Interviewer: The target is small ribosomal subunit protein uS8: MTGNDPFANALSALNNAESVGHLEQTVSPASNEIGSVLEVFYDRGYIDGFSFVDDGKAGEFEVELKGAINECGPVKPRYSAGADEFEKWEKRFLPARDYGTLVVTTSHGIMSHYEAREQGVGGQVIAYVY

The starting nanobody, numbered sequentially, is: QVQLQESGGGLVQPGGSLRLSCAASGYTSGFYFMNWVRQAPGEGREWVSGIKVSDGETYYADSVKGRFTIARDNVKNTLYLLMDSLKSDDTAVYYCARTYIPDDIDDPSVYWGQGTQVTVSS

Modelled complex:
Amino acid sequence: MTGNDPFANALSALNNAESVGHLEQTVSPASNEIGSVLEVFYDRGYIDGFSFVDDGKAGEFEVELKGAINECGPVKPRYSAGADEFEKWEKRFLPARDYGTLVVTTSHGIMSHYEAREQGVGGQVIAYVY
Amino acid sequence: QVQLQESGGGLVQPGGSLRLSCAASGYTSGFYFMNWVRQAPGEGREWVSGIKVSDGETYYADSVKGRFTIARDNVKNTLYLLMDSLKSDDTAVYYCARTYIPDDIDDPSVYWGQGTQVTVSS
Repeated sequence: MTGNDPFANALSALNNAESVGHLEQTVSPASNEIGSVLEVFYDRGYIDGFSFVDDGKAGEFEVELKGAINECGPVKPRYSAGADEFEKWEKRFLPARDYGTLVVTTSHGIMSHYEAREQGVGGQVIAYVY
Repeated sequence: QVQLQESGGGLVQPGGSLRLSCAASGYTSGFYFMNWVRQAPGEGREWVSGIKVSDGETYYADSVKGRFTIARDNVKNTLYLLMDSLKSDDTAVYYCARTYIPDDIDDPSVYWGQGTQVTVSS
């Protein structure tokens, strides 16, 4: 585990916790990017919530799990996609059409690819969850 | 889409007071912090104050502690900054911002509004 990819480490921790049926998982260090991705996971129904905890350092998130994640992970490299170009990335990272979610960082914030498509914005694909 | 709109700035003499407002829309959760951030001419952004949405806990930069008060109206989803005992050093454009980490405003993923000008002039 390296300190230069805390984003990937956080998603890996969630994936592992769900595979063994834990109801909560702490991810550290916290970051605004990780928090934004967790917000998307919550909005799309994959987790029950999360909270920031001050640990005297960069902080951590306590994540409330509900068994809804079959798999999540980072997208590497972070492929660029226009608002009408998400389909090939859906096919590559998600198991079926309209099943699961890509997380996209855009000039309007981090959001699901569904929301990015609806707003007509493109960005970089940074994570997936299903 | 998150939309943040700041207002309430103006010209005030040293020792004066102002109340800034930030109207927020599009928020459905309480897992984040709302913040006030300021930028003086020719300088970088400076975090001023924050509030944890879930429990109302407040945080202040040392430069404003005791003079500024952050508050949030949950019903109207509006963030306030009550500024008392204003000094010339407080002159800046003030922005509100949503974060998931207290006071970490330099992250490119942080979204903020157009800002409101506060000028403290003797």

Designer: All structures and outcomes here come from prediction, not from measurement.

Interviewer: What does F31K/T99L do to the nanobody?

Designer: Its Phe31 rests against target Tyr42, Gly49 and Phe50, while its Thr99 grazes target Asn32. Computed binding goes down, so the start remains the parent. Leu99 meets target Asn32, but Lys31 keeps only Phe50. The lost aromatic packing may outweigh the gains.

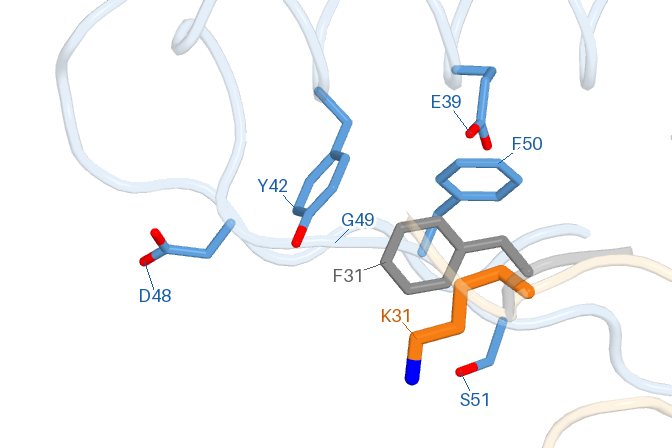
F31K near target Tyr42, Gly49 and Phe50, with the old side chain gray, the new one orange and target residues blue. Dashes in these pictures mark polar contacts in a single prediction; the text goes by what most predictions agree on, which may be fewer bonds.

Interviewer: And Y100K/D104N?

Designer: In CDR3, Tyr100 lies against target Gly35, Ser36, Phe50 and Phe61 and hydrogen-bonds to Glu39. Binder Asp104 bonds to target Asn32. The pair is predicted to be strongly deleterious. Lys100 forms a salt bridge with Glu39 but leaves both phenylalanines, probably a poor trade, and Asn104 keeps only its backbone bond.

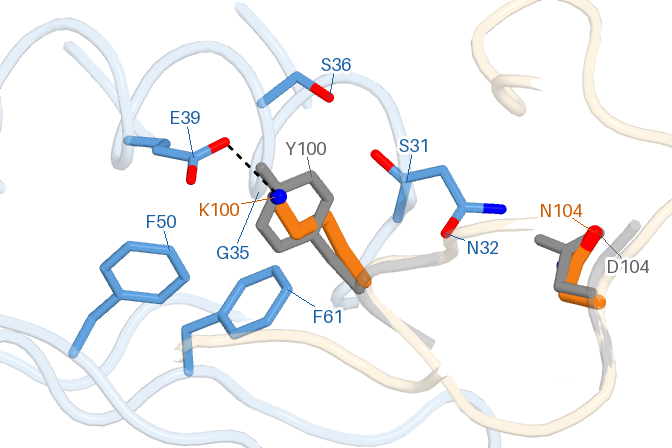
Y100K/D104N beside target Asn32, Glu39, Phe50 and Phe61.

Interviewer: What about K52G/I101N?

Designer: Binder Lys52 bonds to the backbone of target Phe52, and Ile101 contacts target Ala30, Ser31, Asn32, Phe52 and Phe61. This step is expected to reduce affinity. Gly52 makes no steady contact, and polar Asn101 covers less of this partly hydrophobic patch. Either loss could matter.

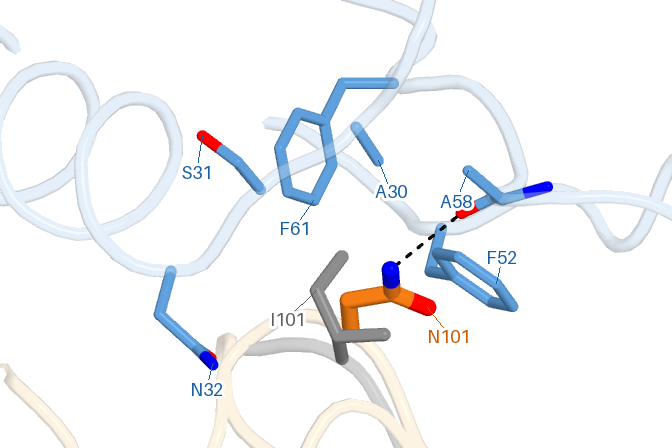
I101N among target Ala30, Phe52 and Phe61.

Interviewer: How does T99R/Y100P fare?

Designer: It replaces the threonine near target Asn32 and the tyrosine against the target helix. Computed binding goes down sharply, and no reliable bound arrangement emerges. Proline may distort the loop, though arginine could contribute.

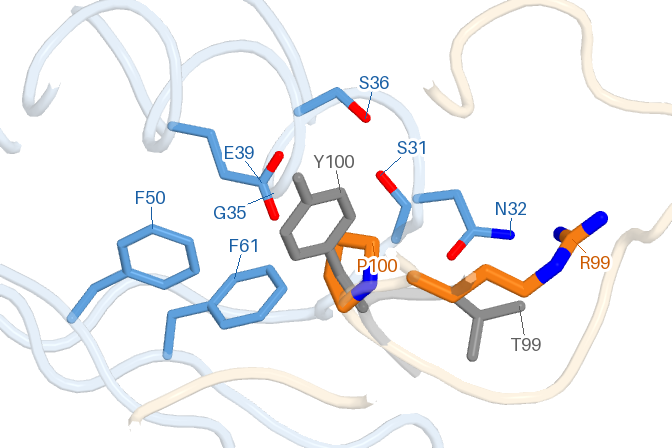
T99R/Y100P with target Asn32, Glu39 and Phe50.

Interviewer: And D104N/S109G?

Designer: Asp104 bonds to target Asn32 through backbone and side chain, while Ser109 skims target Asn32, Glu33, Ser36 and Ile110. Computed binding goes up, making this the parent. Asn104 keeps just the backbone bond, but the Gly109 backbone bonds to target Ser36, and binder Pro108 and Tyr111 gain bonds to the backbones of target Glu33 and Ile110. Glycine may let the loop settle closer, although neither mutation appears alone.

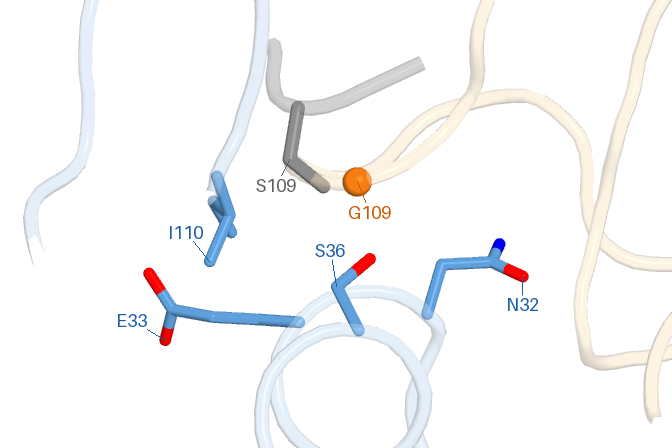
S109G near target Asn32, Glu33, Ser36 and Ile110.

Interviewer: What happens with S29N/Y100L?

Designer: Ser29 bonds to target Glu39 and touches Tyr42, while Tyr100 spans the target's helix, Phe50 and Phe61. The step is predicted to be neutral, and the parent stays. Asn29 preserves serine's contacts. Leu100 loses Phe61 and the Glu39 bond, and the new bonds from binder Gly109 and Tyr111 disappear. Leucine's remaining contact with the helix and Phe50 may suffice.

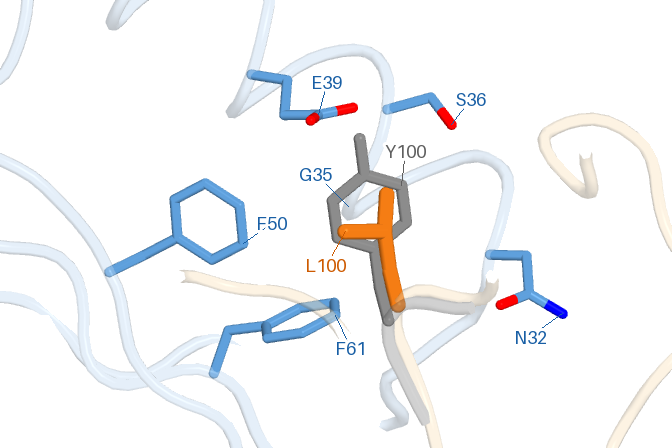
Y100L against target Gly35, Glu39, Phe50 and Phe61.

Interviewer: What about I101V/Y111M?

Designer: Ile101 touches target Ala30, Ser31, Phe52 and Phe61. Tyr111 meets target Gly109 and bonds to the Ile110 backbone. The pair is expected to enhance affinity and becomes the parent. Val101 keeps its backbone bond to target Asn32 but loses Phe61, and Met111 only brushes target His108 and Gly109. These contacts don't explain the gain.

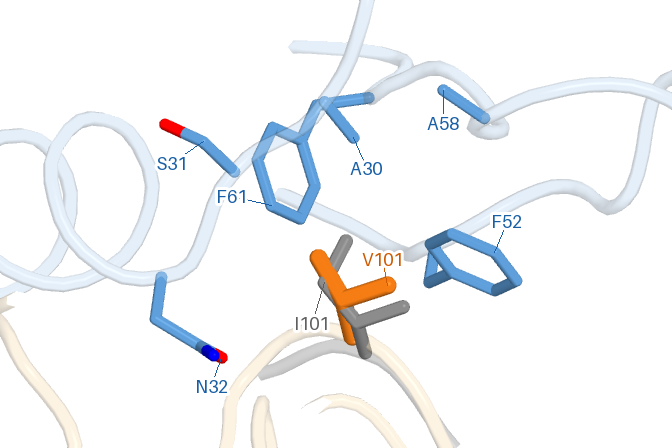
I101V beside target Ala30, Ser31, Phe52 and Phe61.

Interviewer: And V101Y/D107L?

Designer: Val101 sits against target Ala30, Ser31 and Phe52, and Asp107 bonds to the backbone of target Asn32. This is predicted to be highly deleterious, with no dependable placement of the nanobody. Tyrosine may be too bulky here, and leucine cannot make aspartate's bond.

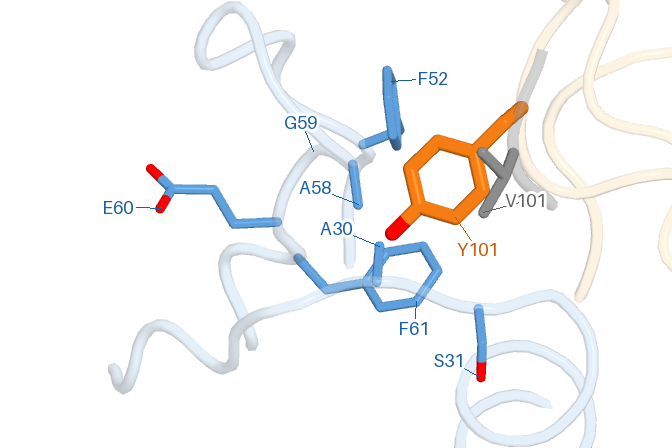
V101Y laid onto the parent's pose, near target Ala30, Phe52 and Phe61.

Interviewer: How about F31I/M111V?

Designer: Phe31 covers target Tyr42, Gly49 and Phe50, whereas Met111 hardly reaches the target. Computed binding goes down. Ile31 loses Tyr42, and Val111 has no stable contact. A flat ring probably spans this patch better than a branched chain.

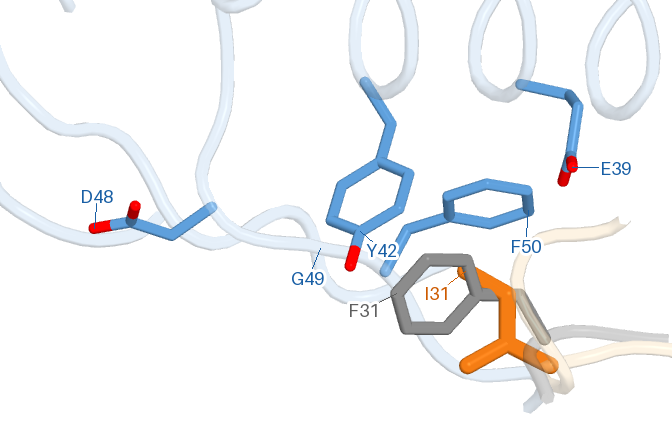
F31I near target Tyr42, Gly49 and Phe50.

Interviewer: What does Y100F/P102L do?

Designer: Tyr100 offers its hydroxyl to target Glu39, and Pro102 leans on target Phe52. Computed binding is about unchanged, so the parent stays. Phe100 keeps the ring contacts without the hydroxyl bond, and Leu102 still meets Phe52. The hydroxyl seems dispensable, though a new salt bridge from binder Arg98 to Glu39 may compensate.

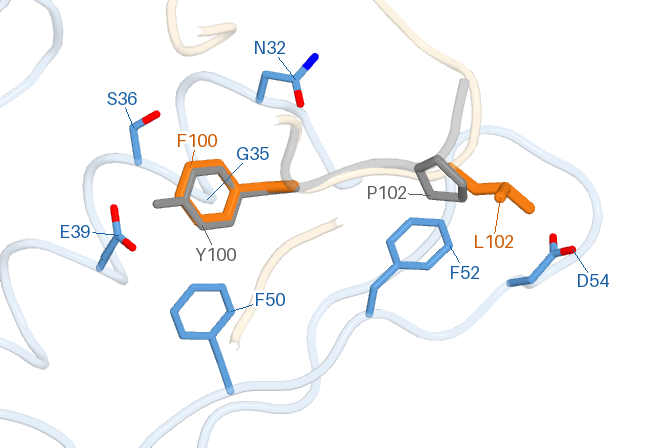
Y100F/P102L with target Glu39, Phe50 and Phe52.

Interviewer: And Y100V/P102Q?

Designer: These replace the same ring on the target helix and the proline on target Phe52. They are expected to reduce affinity greatly. Val100 still reaches target Gly35, Phe50 and Phe61 but loses Ser36 and Glu39, while Gln102 stays on Phe52. Valine may be too short, and glutamine too polar for an aromatic neighbor.

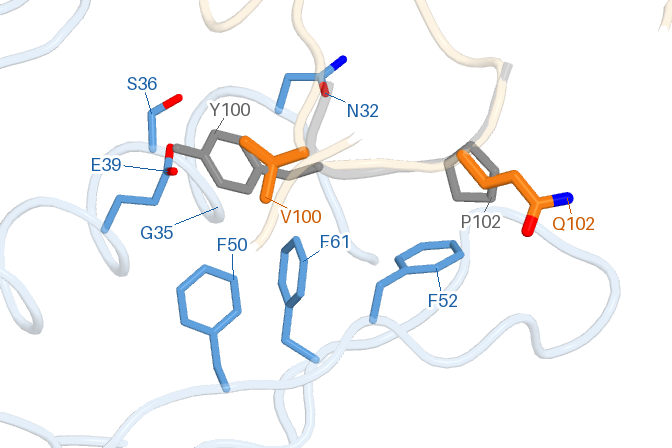
Y100V/P102Q beside target Ser36, Glu39, Phe50 and Phe52.

Interviewer: What about Y32N/T99Q?

Designer: Binder Tyr32 and Thr99 make only glancing contact with target Glu39 and Asn32, respectively. Computed binding goes down steeply, leaving no trustworthy model of the complex. Such light contacts don't account for that, so perhaps these residues support the loops' shape.

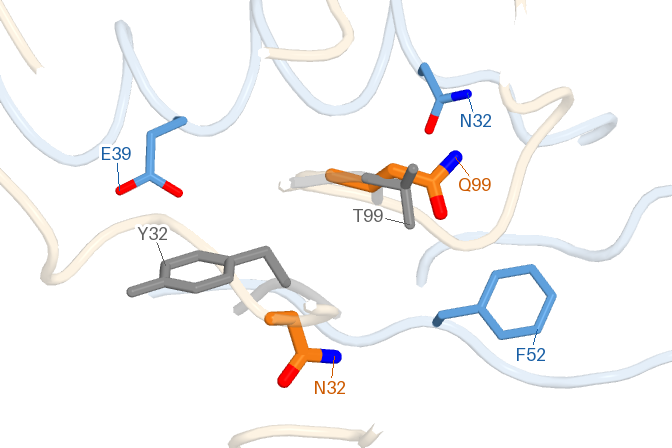
Y32N/T99Q laid onto the parent's pose, near target Asn32, Glu39 and Phe52.

Interviewer: How does S29Y/Y100R fare?

Designer: Ser29 contacts target Glu39 and Tyr42, and Tyr100 lies between the target's helix and phenylalanines. A large drop in affinity is expected. Arg100 forms a salt bridge with Glu39 but loses target Ser36. Tyr29 takes over target Tyr42, Gly49 and Phe50, while binder Phe31 shifts to target Ser51 and Phe52. Either that displacement or charge in a hydrophobic site could be responsible.

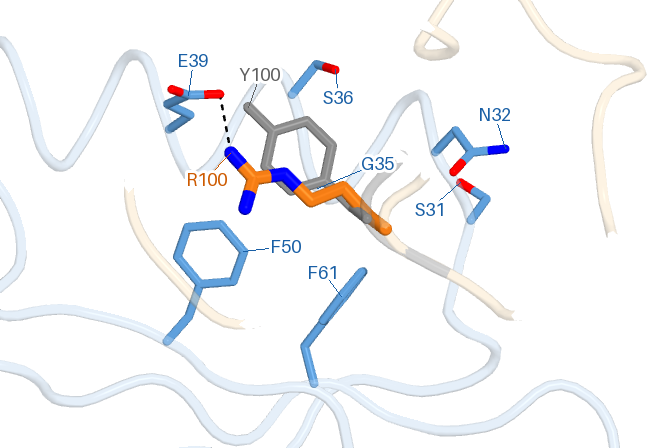
Y100R among target Ser36, Glu39, Phe50 and Phe61.

Interviewer: And F31I/Y100V?

Designer: Both original rings touch target Phe50, with Phe31 also on target Tyr42 and Gly49, and Tyr100 on the helix. The combination is predicted to be severely deleterious. Ile31 retains only Phe50, Val100 misses target Ser36 and Glu39, and binder Ser29 and Phe33 lose contacts too. Shrinking both side chains probably loosens CDR1.

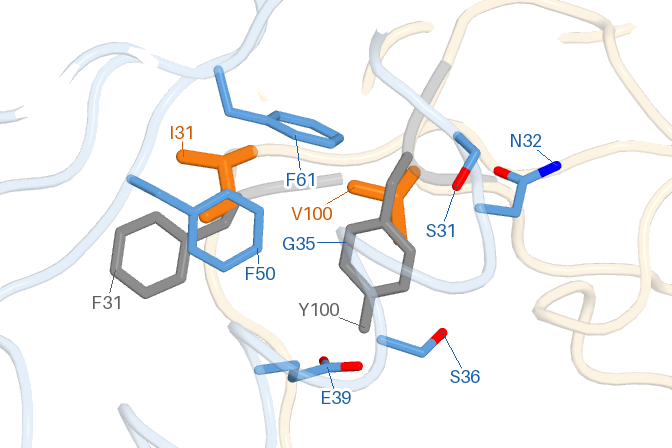
F31I/Y100V near target Gly35, Glu39, Phe50 and Phe61.

Interviewer: What happens with F31R/Y100R?

Designer: The same rings flanking target Phe50 become arginines. Computed binding goes far down. Both form salt bridges with target Glu39, but Arg100 leaves Phe50 and Phe61, and binder Gly109 loses its bond to target Ser36. Charge pairing apparently cannot replace the hydrophobic packing.

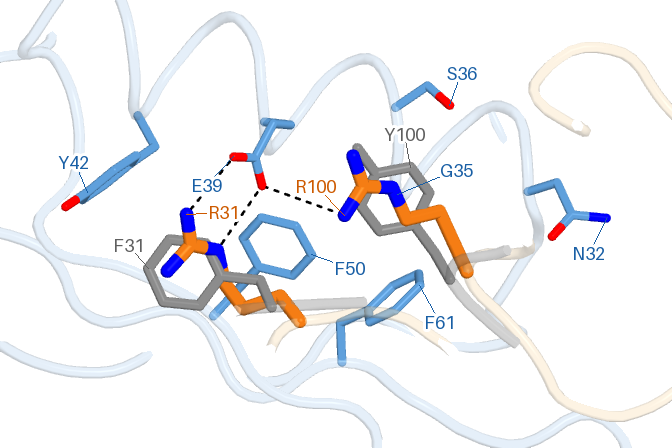
F31R/Y100R beside target Glu39, Tyr42, Phe50 and Phe61.

Interviewer: Which design comes out best overall?

Designer: The one carrying I101V/D104N/S109G/Y111M, predicted to bind far better than the start: QVQLQESGGGLVQPGGSLRLSCAASGYTSGFYFMNWVRQAPGEGREWVSGIKVSDGETYYADSVKGRFTIARDNVKNTLYLLMDSLKSDDTAVYYCARTYVPDNIDDPGVMWGQGTQVTVSS

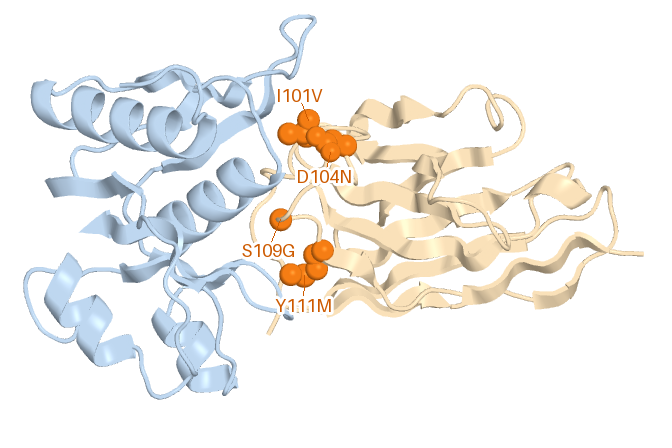
The final complex, with the target pale blue, the binder pale orange and the mutated side chains as orange spheres.

Interviewer: So what does this target want from a binder?

Designer: The predictions favor an aromatic ring at binder position 31, against target Tyr42, Gly49 and Phe50, and a sizable uncharged side chain at 100, where tyrosine, phenylalanine and leucine all appear acceptable. They favor a compact hydrophobic residue at 101 and a nonpolar one at 102, both beside target Phe52. They also favor CDR3 backbone bonds to target Asn32, Glu33 and Ser36, which glycine at 109 may assist.

Since the mutations come in pairs, individual blame is uncertain. Still, the predictions argue against lysine, arginine, valine or proline at 100, asparagine or tyrosine at 101, disturbing binder Tyr32, Thr99 or Asp107, and trading hydrophobic contact for a salt bridge to target Glu39.